The target was a TfoX family protein from Pseudomonadota, with the sequence: MSNPLGARHLIQHSEVLIMQNEFYQDLFASFGDIKMRKMFGVAGIYCDGLFFAIIADNELWLKVDTETRAAFEAIGAEQFIFEMKKKSSSTPYYKAPEDIFDDEDNLHYWTQLALGAALRNKTSPKSKKRAR

The starting binder was a nanobody (VHH), numbered sequentially along its chain: QVQLVESGGGLVQPGGSLRLSCAASGFSFSGYTMTWVRQAPGKGPEWIAVITSGGNPDRTDSTKGRFTISRDNAKNTLYLQMTSLKPEDTALYYCAKNPDDYSYGLFEYRGPGTQVTVSS

Predicted starting complex, target first:
Amino acid sequence: MSNPLGARHLIQHSEVLIMQNEFYQDLFASFGDIKMRKMFGVAGIYCDGLFFAIIADNELWLKVDTETRAAFEAIGAEQFIFEMKKKSSSTPYYKAPEDIFDDEDNLHYWTQLALGAALRNKTSPKSKKRAR
Amino acid sequence: QVQLVESGGGLVQPGGSLRLSCAASGFSFSGYTMTWVRQAPGKGPEWIAVITSGGNPDRTDSTKGRFTISRDNAKNTLYLQMTSLKPEDTALYYCAKNPDDYSYGLFEYRGPGTQVTVSS
């Protein structure tokens, strides 16, 4: 499945980012108040303050945690690996299945998994992830 | 509203030292991983150092141990101690907040940056 915005590379860079924001705000609008925020080379997507997805390499990547990882692995979804010069870092983001763009049942299923992971991450004690 | 304000940059001779500061507000600073990133003219951004919410630092090898990240949670301030500065360290240095403690390369917010120029 092609990147939903790939055919628009004839448009100036700033206009591509504006159109990309509108597309994802419309896609996720039924889930809540959608905000997007530009980061280094990626964009973050929030629903009611929950950071649940990123746009990187013109693809959508959904937040995953230990409760939901198996669902993504079962379909062979690619994990987003952030490359920082001399270091690669795996992330808790997996590529969204392409059929979420064309199928409302799949959109609901995968988005709810991502929102659940985001909620659990936000409500966990901040120091719990380490031996402190 | 998350706000990050860097300071401490300037013009310095090779071999010199600088201490960068980043004043943070609008979020629970102690609960988040924080990162220093730099961007030299004509280059992409380069992460320099990261420090977890628990105070565990990690740094890029490209600075060869000359830079040390630290944080003072009581003052909501992130620091970068730079020593033995070289002309190739010339860049705009940014303080960045990560969206969670697991994602080194995802910078949710960043400040406007502080310029470091290393020149004779």
């Amino acid at each position: 499945m092609s990147n939903p915005l790939g055919a628009r590379h004839l448009i100036q860079h700033s206009e591509v980012l504006i159109m990309q924001n509108e597309f994802y705000q419309d896609l996720f609008a039924s889930f809540g108040d959608i905000k997007m925020r530009k980061m280094f080379g990626v964009a973050g997507i929030y629903c009611d303050g929950l950071f649940f997805a990123i746009i990187a390499d013109n693809e959508l990547w959904l937040k995953v945690d230990t409760e939901t990882r198996a669902a993504f692995e079962a379909i062979g979804a690619e994990q987003f690996i952030f490359e920082m010069k001399k270091k690669s870092s795996s992330t808790p983001y997996y590529k969204a299945p392409e059929d979420i763009f064309d199928d409302e049942d799949n959109l609901h299923y995968w988005t709810q998994l991502a929102l659940g992971a985001a909620l659990r991450n936000k409500t966990s004690p901040k120091s719990k992830k380490r031996a402190r | 509203q998350v706000q990050l304000v860097e300071s401490g940059g300037g013009l310095v001779q090779p071999g010199g030292s600088l201490r960068l500061s980043c004043a943070a507000s609008g979020f629970s600073f102690s609960g988040y991983t924080m990162t220093w990133v730099r961007q030299a003219p004509g280059k992409g951004p380069e992460w320099i150092a990261v420090i977890t919410s628990g105070g565990n630092p990690d740094r890029t090898d490209s600075t060869k141990g000359r830079f040390t990240i630290s944080r003072d949670n009581a003052k909501n301030t992130l620091y970068l101690q730079m020593t033995s500065l070289k002309p190739e360290d010339t860049a705009l240095y940014y303080c960045a907040k990560n969206p969670d403690d697991y994602s080194y390369g995802l910078f949710e917010y960043r400040g406007p940056g502080t310029q470091v120029t290393v020149s004779s």

All structures and outcomes described here were predicted by a model, and none was measured experimentally.

The binder mutation D101E, in CDR3, was predicted to be harmless, leaving the starting design as the incumbent. Asp101 had grazed target Lys126, whereas Glu101 grazed target Asn121 in a shifted pose. The charge was retained and both contacts were marginal, which probably explained the tolerance.

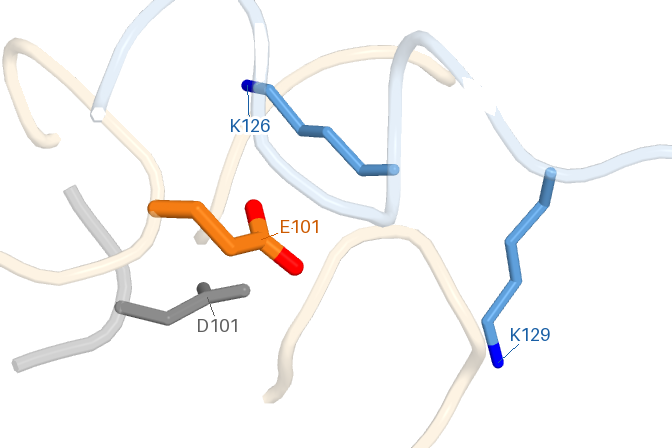
D101E is shown with target Lys126 and Lys129, with the old side chain gray, the new one orange and target residues blue. Throughout, dashed lines are the polar contacts of just the one model drawn; the discussion ignores those that don't recur across predictions.

In CDR2, G54S was also predicted to be harmless and was not kept. Neither glycine nor serine held a stable contact with the target, so the added hydroxyl apparently had no partner there.

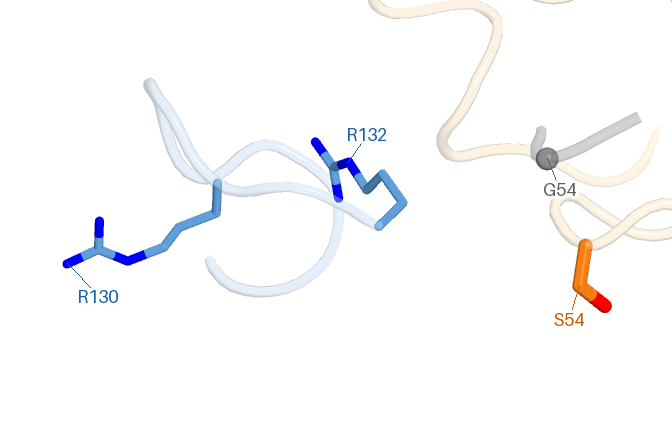
G54S is shown with target Arg130 and Arg132.

The CDR3 double mutation D100N and E108A was predicted to be harmful. In the incumbent, Asp100 formed a salt bridge with target Lys63. Glu108 made a backbone hydrogen bond with target Arg37, lay against target Met39 and hydrogen-bonded to target Tyr46. The mutant could not be placed reliably on the target. Removal of the carboxylates was a plausible cause, although their effects could not be separated.

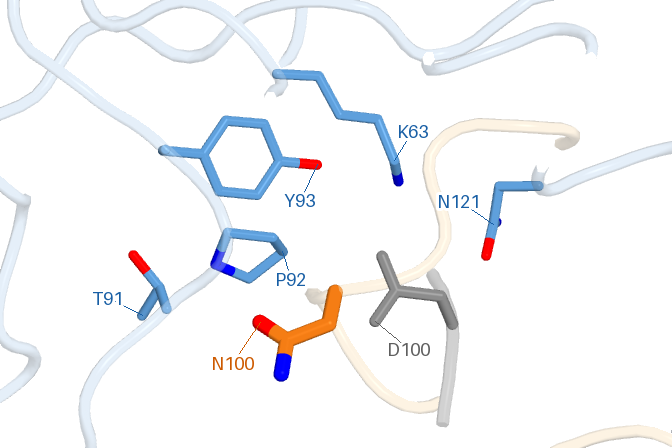
D100N is shown with the mutant laid onto the earlier pose, alongside target Lys63, Thr91, Pro92, Tyr93 and Asn121.

Pairing Y32N in CDR1 with G105S in CDR3 was predicted to be neutral, and the incumbent stayed. Position 32 had no lasting target contact in either form. Gly105 had only brushed target Phe82, whereas Ser105 rested against it and hydrogen-bonded to target Ser89. The pose shifted and other contacts were exchanged, so losses such as that between binder Leu106 and target Ile54 may have offset the gains.

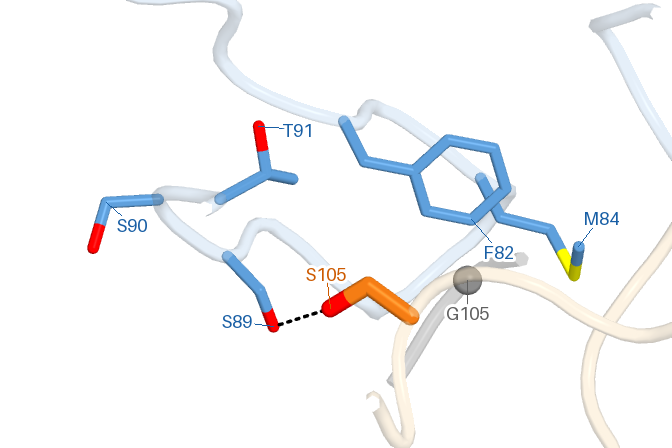
G105S is shown with target Phe82, Met84, Ser89, Ser90 and Thr91.

A harmful effect was predicted for E108L in CDR3. No dependable binding pose emerged for this mutant. Leucine offered a nonpolar surface that might have suited target Met39, but its side chain could not hydrogen-bond to target Tyr46, suggesting that the polar end of glutamate mattered.

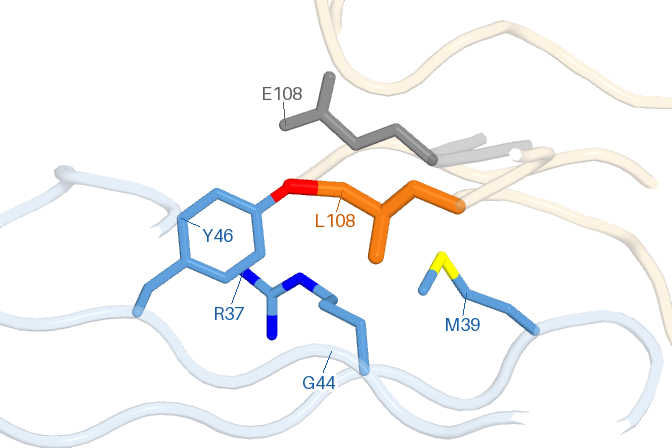
E108L is shown with target Arg37, Met39, Gly44 and Tyr46.

The CDR2 mutation G55R was predicted to be harmless and was not adopted. Neither residue engaged the target consistently, which probably left room for the added bulk and positive charge.

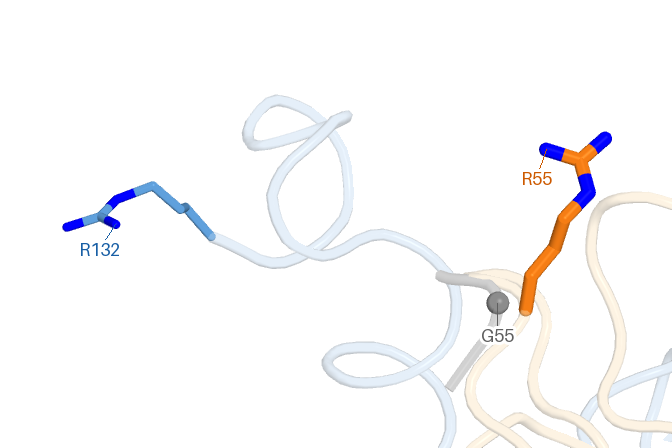
G55R is shown with target Arg132.

Together, Y32S in CDR1 and P99V in CDR3 were predicted to be helpful, and this mutant became the incumbent. Position 32 still lacked a stable target contact, and Val99 lay against target Phe51 as proline had. The pose shifted, bringing binder Tyr94, Tyr102 and Arg110 against target Phe40, Arg130 and Met39, respectively, while binder Glu108 left Met39. Valine may have relaxed the loop backbone while preserving a nonpolar contact, but neither mutation was tested alone.

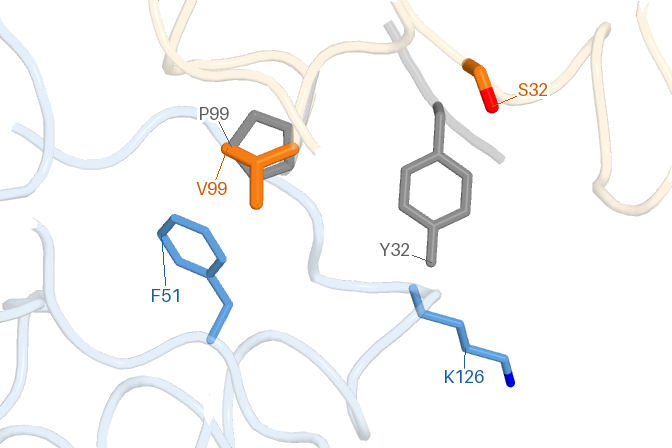
P99V and Y32S are shown with target Phe51 and Lys126.

Adding S103K in CDR3 was predicted to be helpful, and it was carried forward. Ser103 had lightly touched target Pro92 and Tyr93, whereas Lys103 had no persistent partner on the target. Binder Asp101 gained a salt bridge with target Lys126, although binder Tyr102 and Leu106 lost their respective contacts with target Arg130 and Val42. The benefit therefore appeared indirect, perhaps arising from the new charge pair.

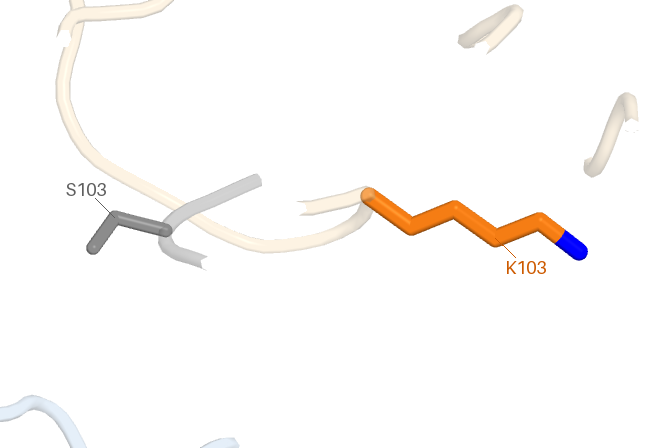
S103K is shown with the old binder laid onto the new pose and no target residue close enough to draw.

For Y102E, also in CDR3, the predicted effect was helpful, making this mutant the incumbent. Both tyrosine and glutamate only grazed target Asn121. Elsewhere, binder Asp100, Leu106 and Phe107 gained packing against target Asn121, Val42 and Met84, respectively. These gains may have outweighed the loss of the salt bridge from binder Asp58 to target Lys87 and of the contact between binder Tyr104 and target Ser89.

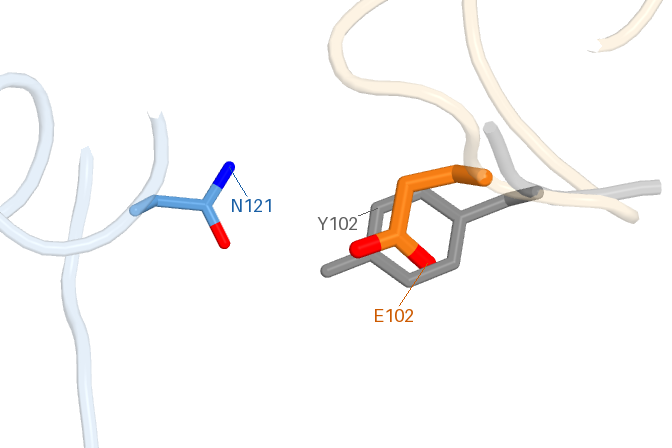
Y102E is shown with target Asn121.

The CDR2 charge reversal D58K was predicted to be very harmful. Asp58 had remained in slight contact with target Lys87, while Lys58 made no stable contact. Packing was lost between binder Asp100 and target Asn121, binder Leu106 and target Val42, and binder Tyr104 and target Lys87, with Tyr104 meeting target Pro92 instead. Repulsion from the target's run of lysines at positions 85 to 87 was a possible cause.

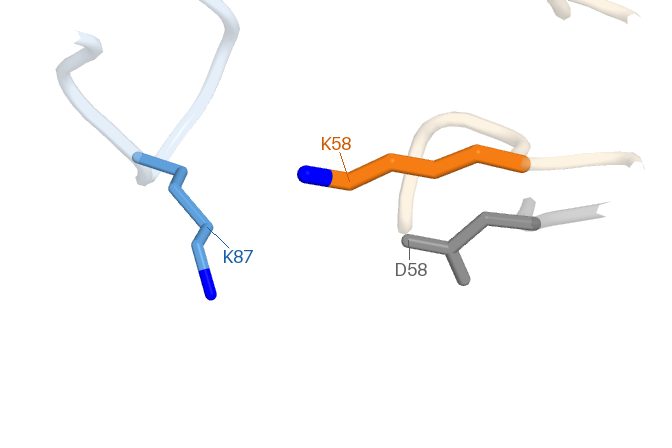
D58K is shown with target Lys87.

In CDR3, E108Y was predicted to be strongly harmful. The incumbent's Glu108 hydrogen-bonded with target Arg37 and Tyr46 and lay against target Phe51. Tyr108 instead rested on target Phe40 and formed a hydrogen bond with it, backbone to backbone. The pose shifted, separating binder framework residue Val37 from target Met84 and breaking contacts from binder Pro45 and Glu46 to target Lys85. The new contacts apparently could not replace the arrangement that glutamate supported.

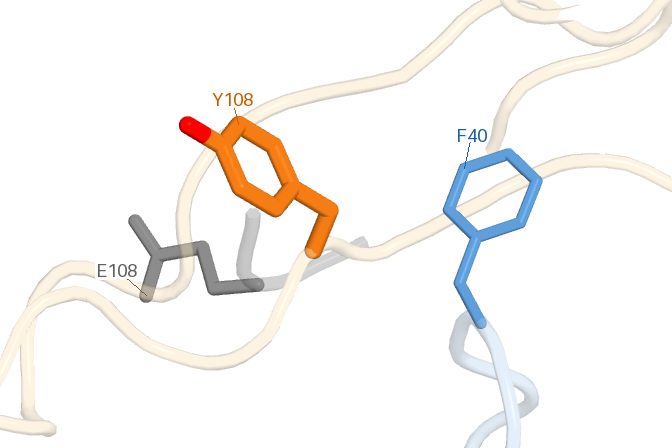
E108Y is shown with target Phe40, with the old binder laid onto the new pose.

A very harmful effect was predicted for the CDR3 pair V99I and G105S. Ile99 kept valine's contact with target Phe51, while Ser105 lacked even glycine's slight contact with target Phe82. Binder Asp100 and Leu106 lost their packing against target Asn121 and Val42. The larger isoleucine may have displaced the loop, but G105S had been tolerated only in a different background, so neither mutation could be singled out.

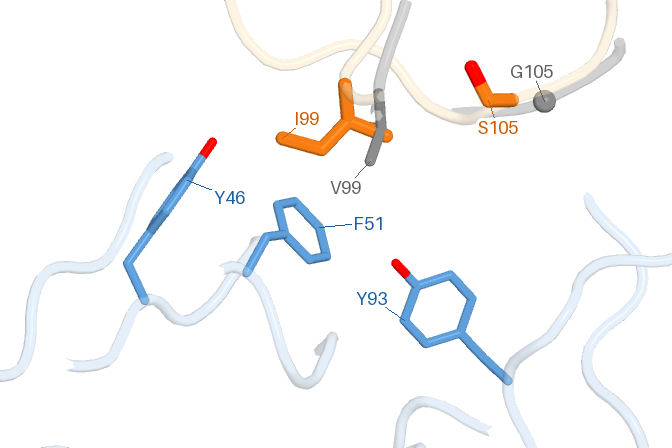
V99I and G105S are shown with target Tyr46, Phe51 and Tyr93.

The CDR1 mutation S28T was predicted to be harmless, and the incumbent was unchanged. Neither residue made a lasting target contact, consistent with an extra methyl group having little effect.

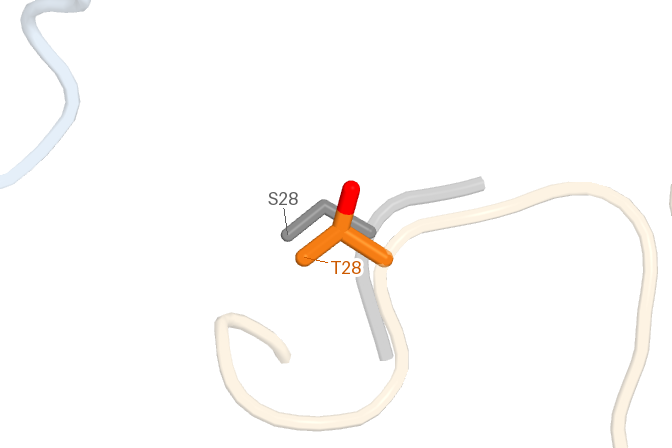
S28T is shown with no target residue close enough to draw.

The CDR3 mutation E108M was predicted to be severely harmful. The mutant had no reliable pose from which to read contacts. Methionine resembled glutamate in length and flexibility but lacked its carboxylate, again pointing to a need for polar interactions such as the hydrogen bond to target Tyr46.

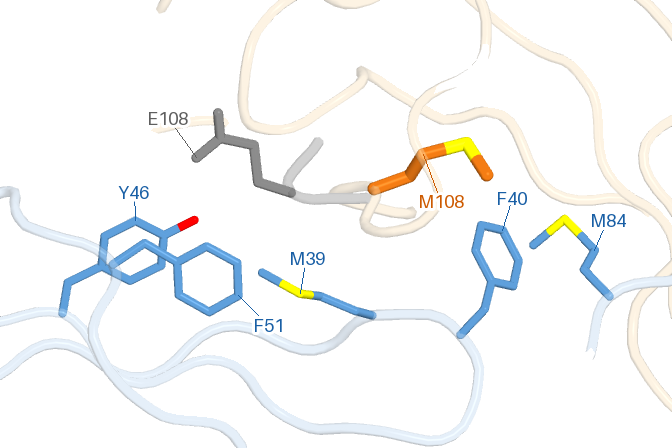
E108M is shown with target Met39, Phe40, Tyr46, Phe51 and Met84.

For V99W in CDR3, the predicted effect was very harmful. Tryptophan still met target Phe51, but binder Glu108 lost its hydrogen bond to target Tyr46, and binder Asp100 and Leu106 no longer packed against target Asn121 and Val42. The bulky ring probably disturbed the fit of the surrounding loop.

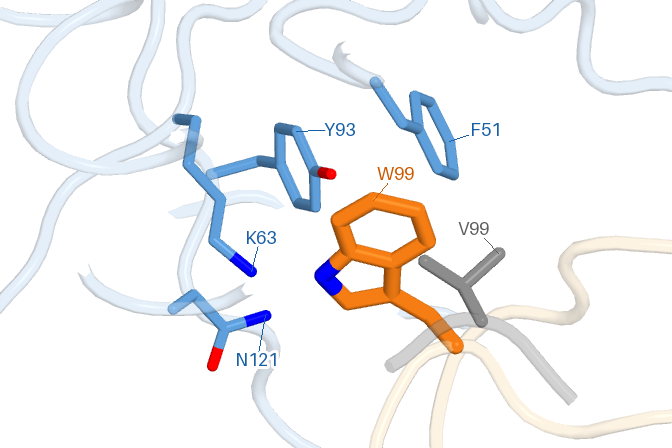
V99W is shown with target Phe51, Lys63, Tyr93 and Asn121.

The best design overall carried Y32S, P99V, Y102E and S103K. It was predicted to be far better than the start, with a confidently modelled interface, and had the sequence: QVQLVESGGGLVQPGGSLRLSCAASGFSFSGSTMTWVRQAPGKGPEWIAVITSGGNPDRTDSTKGRFTISRDNAKNTLYLQMTSLKPEDTALYYCAKNVDDEKYGLFEYRGPGTQVTVSS

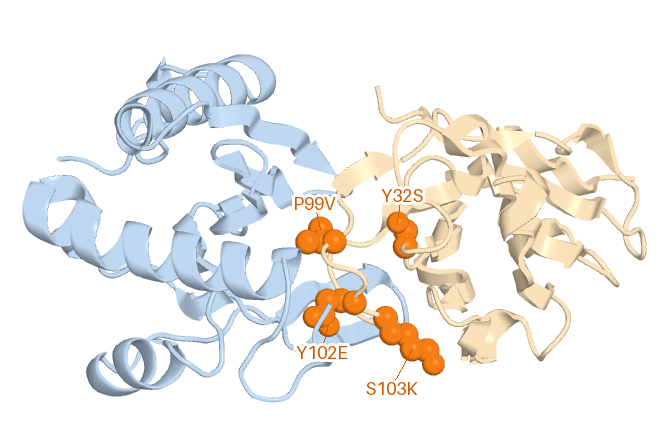
The whole final complex is shown with the target pale blue, the binder pale orange and side chains that differ from the start as orange spheres.

The predictions favored an interface shared between CDR3 and the framework. In CDR3, hydrophobic Leu106 lay against target Val42, Ile54, Phe82 and Tyr93, and aromatic Phe107 against target Phe40, Phe82 and Met84. Framework residues Val37, Pro45, Glu46, Trp47, Ser62, Tyr94 and Arg110 together covered target Met39, Phe40 and the stretch from Met84 to Lys87. None of these binder positions was mutated, so their importance was inferred from contacts alone.

The clearest predicted preference was for glutamate at binder position 108, hydrogen-bonded to target Tyr46. A compact nonpolar residue at 99 suited target Phe51, and aspartate at 100 paired with target Lys63 and Asn121, although its role was never isolated. Glu102 and Lys103 were favored in the binder, apparently through indirect effects, while positions 28, 54, 55 and 101 tolerated the mutations tried. The predictions argued against hydrophobic or aromatic replacements at 108, a bulky side chain at 99, and a positive charge at 58 near target Lys87.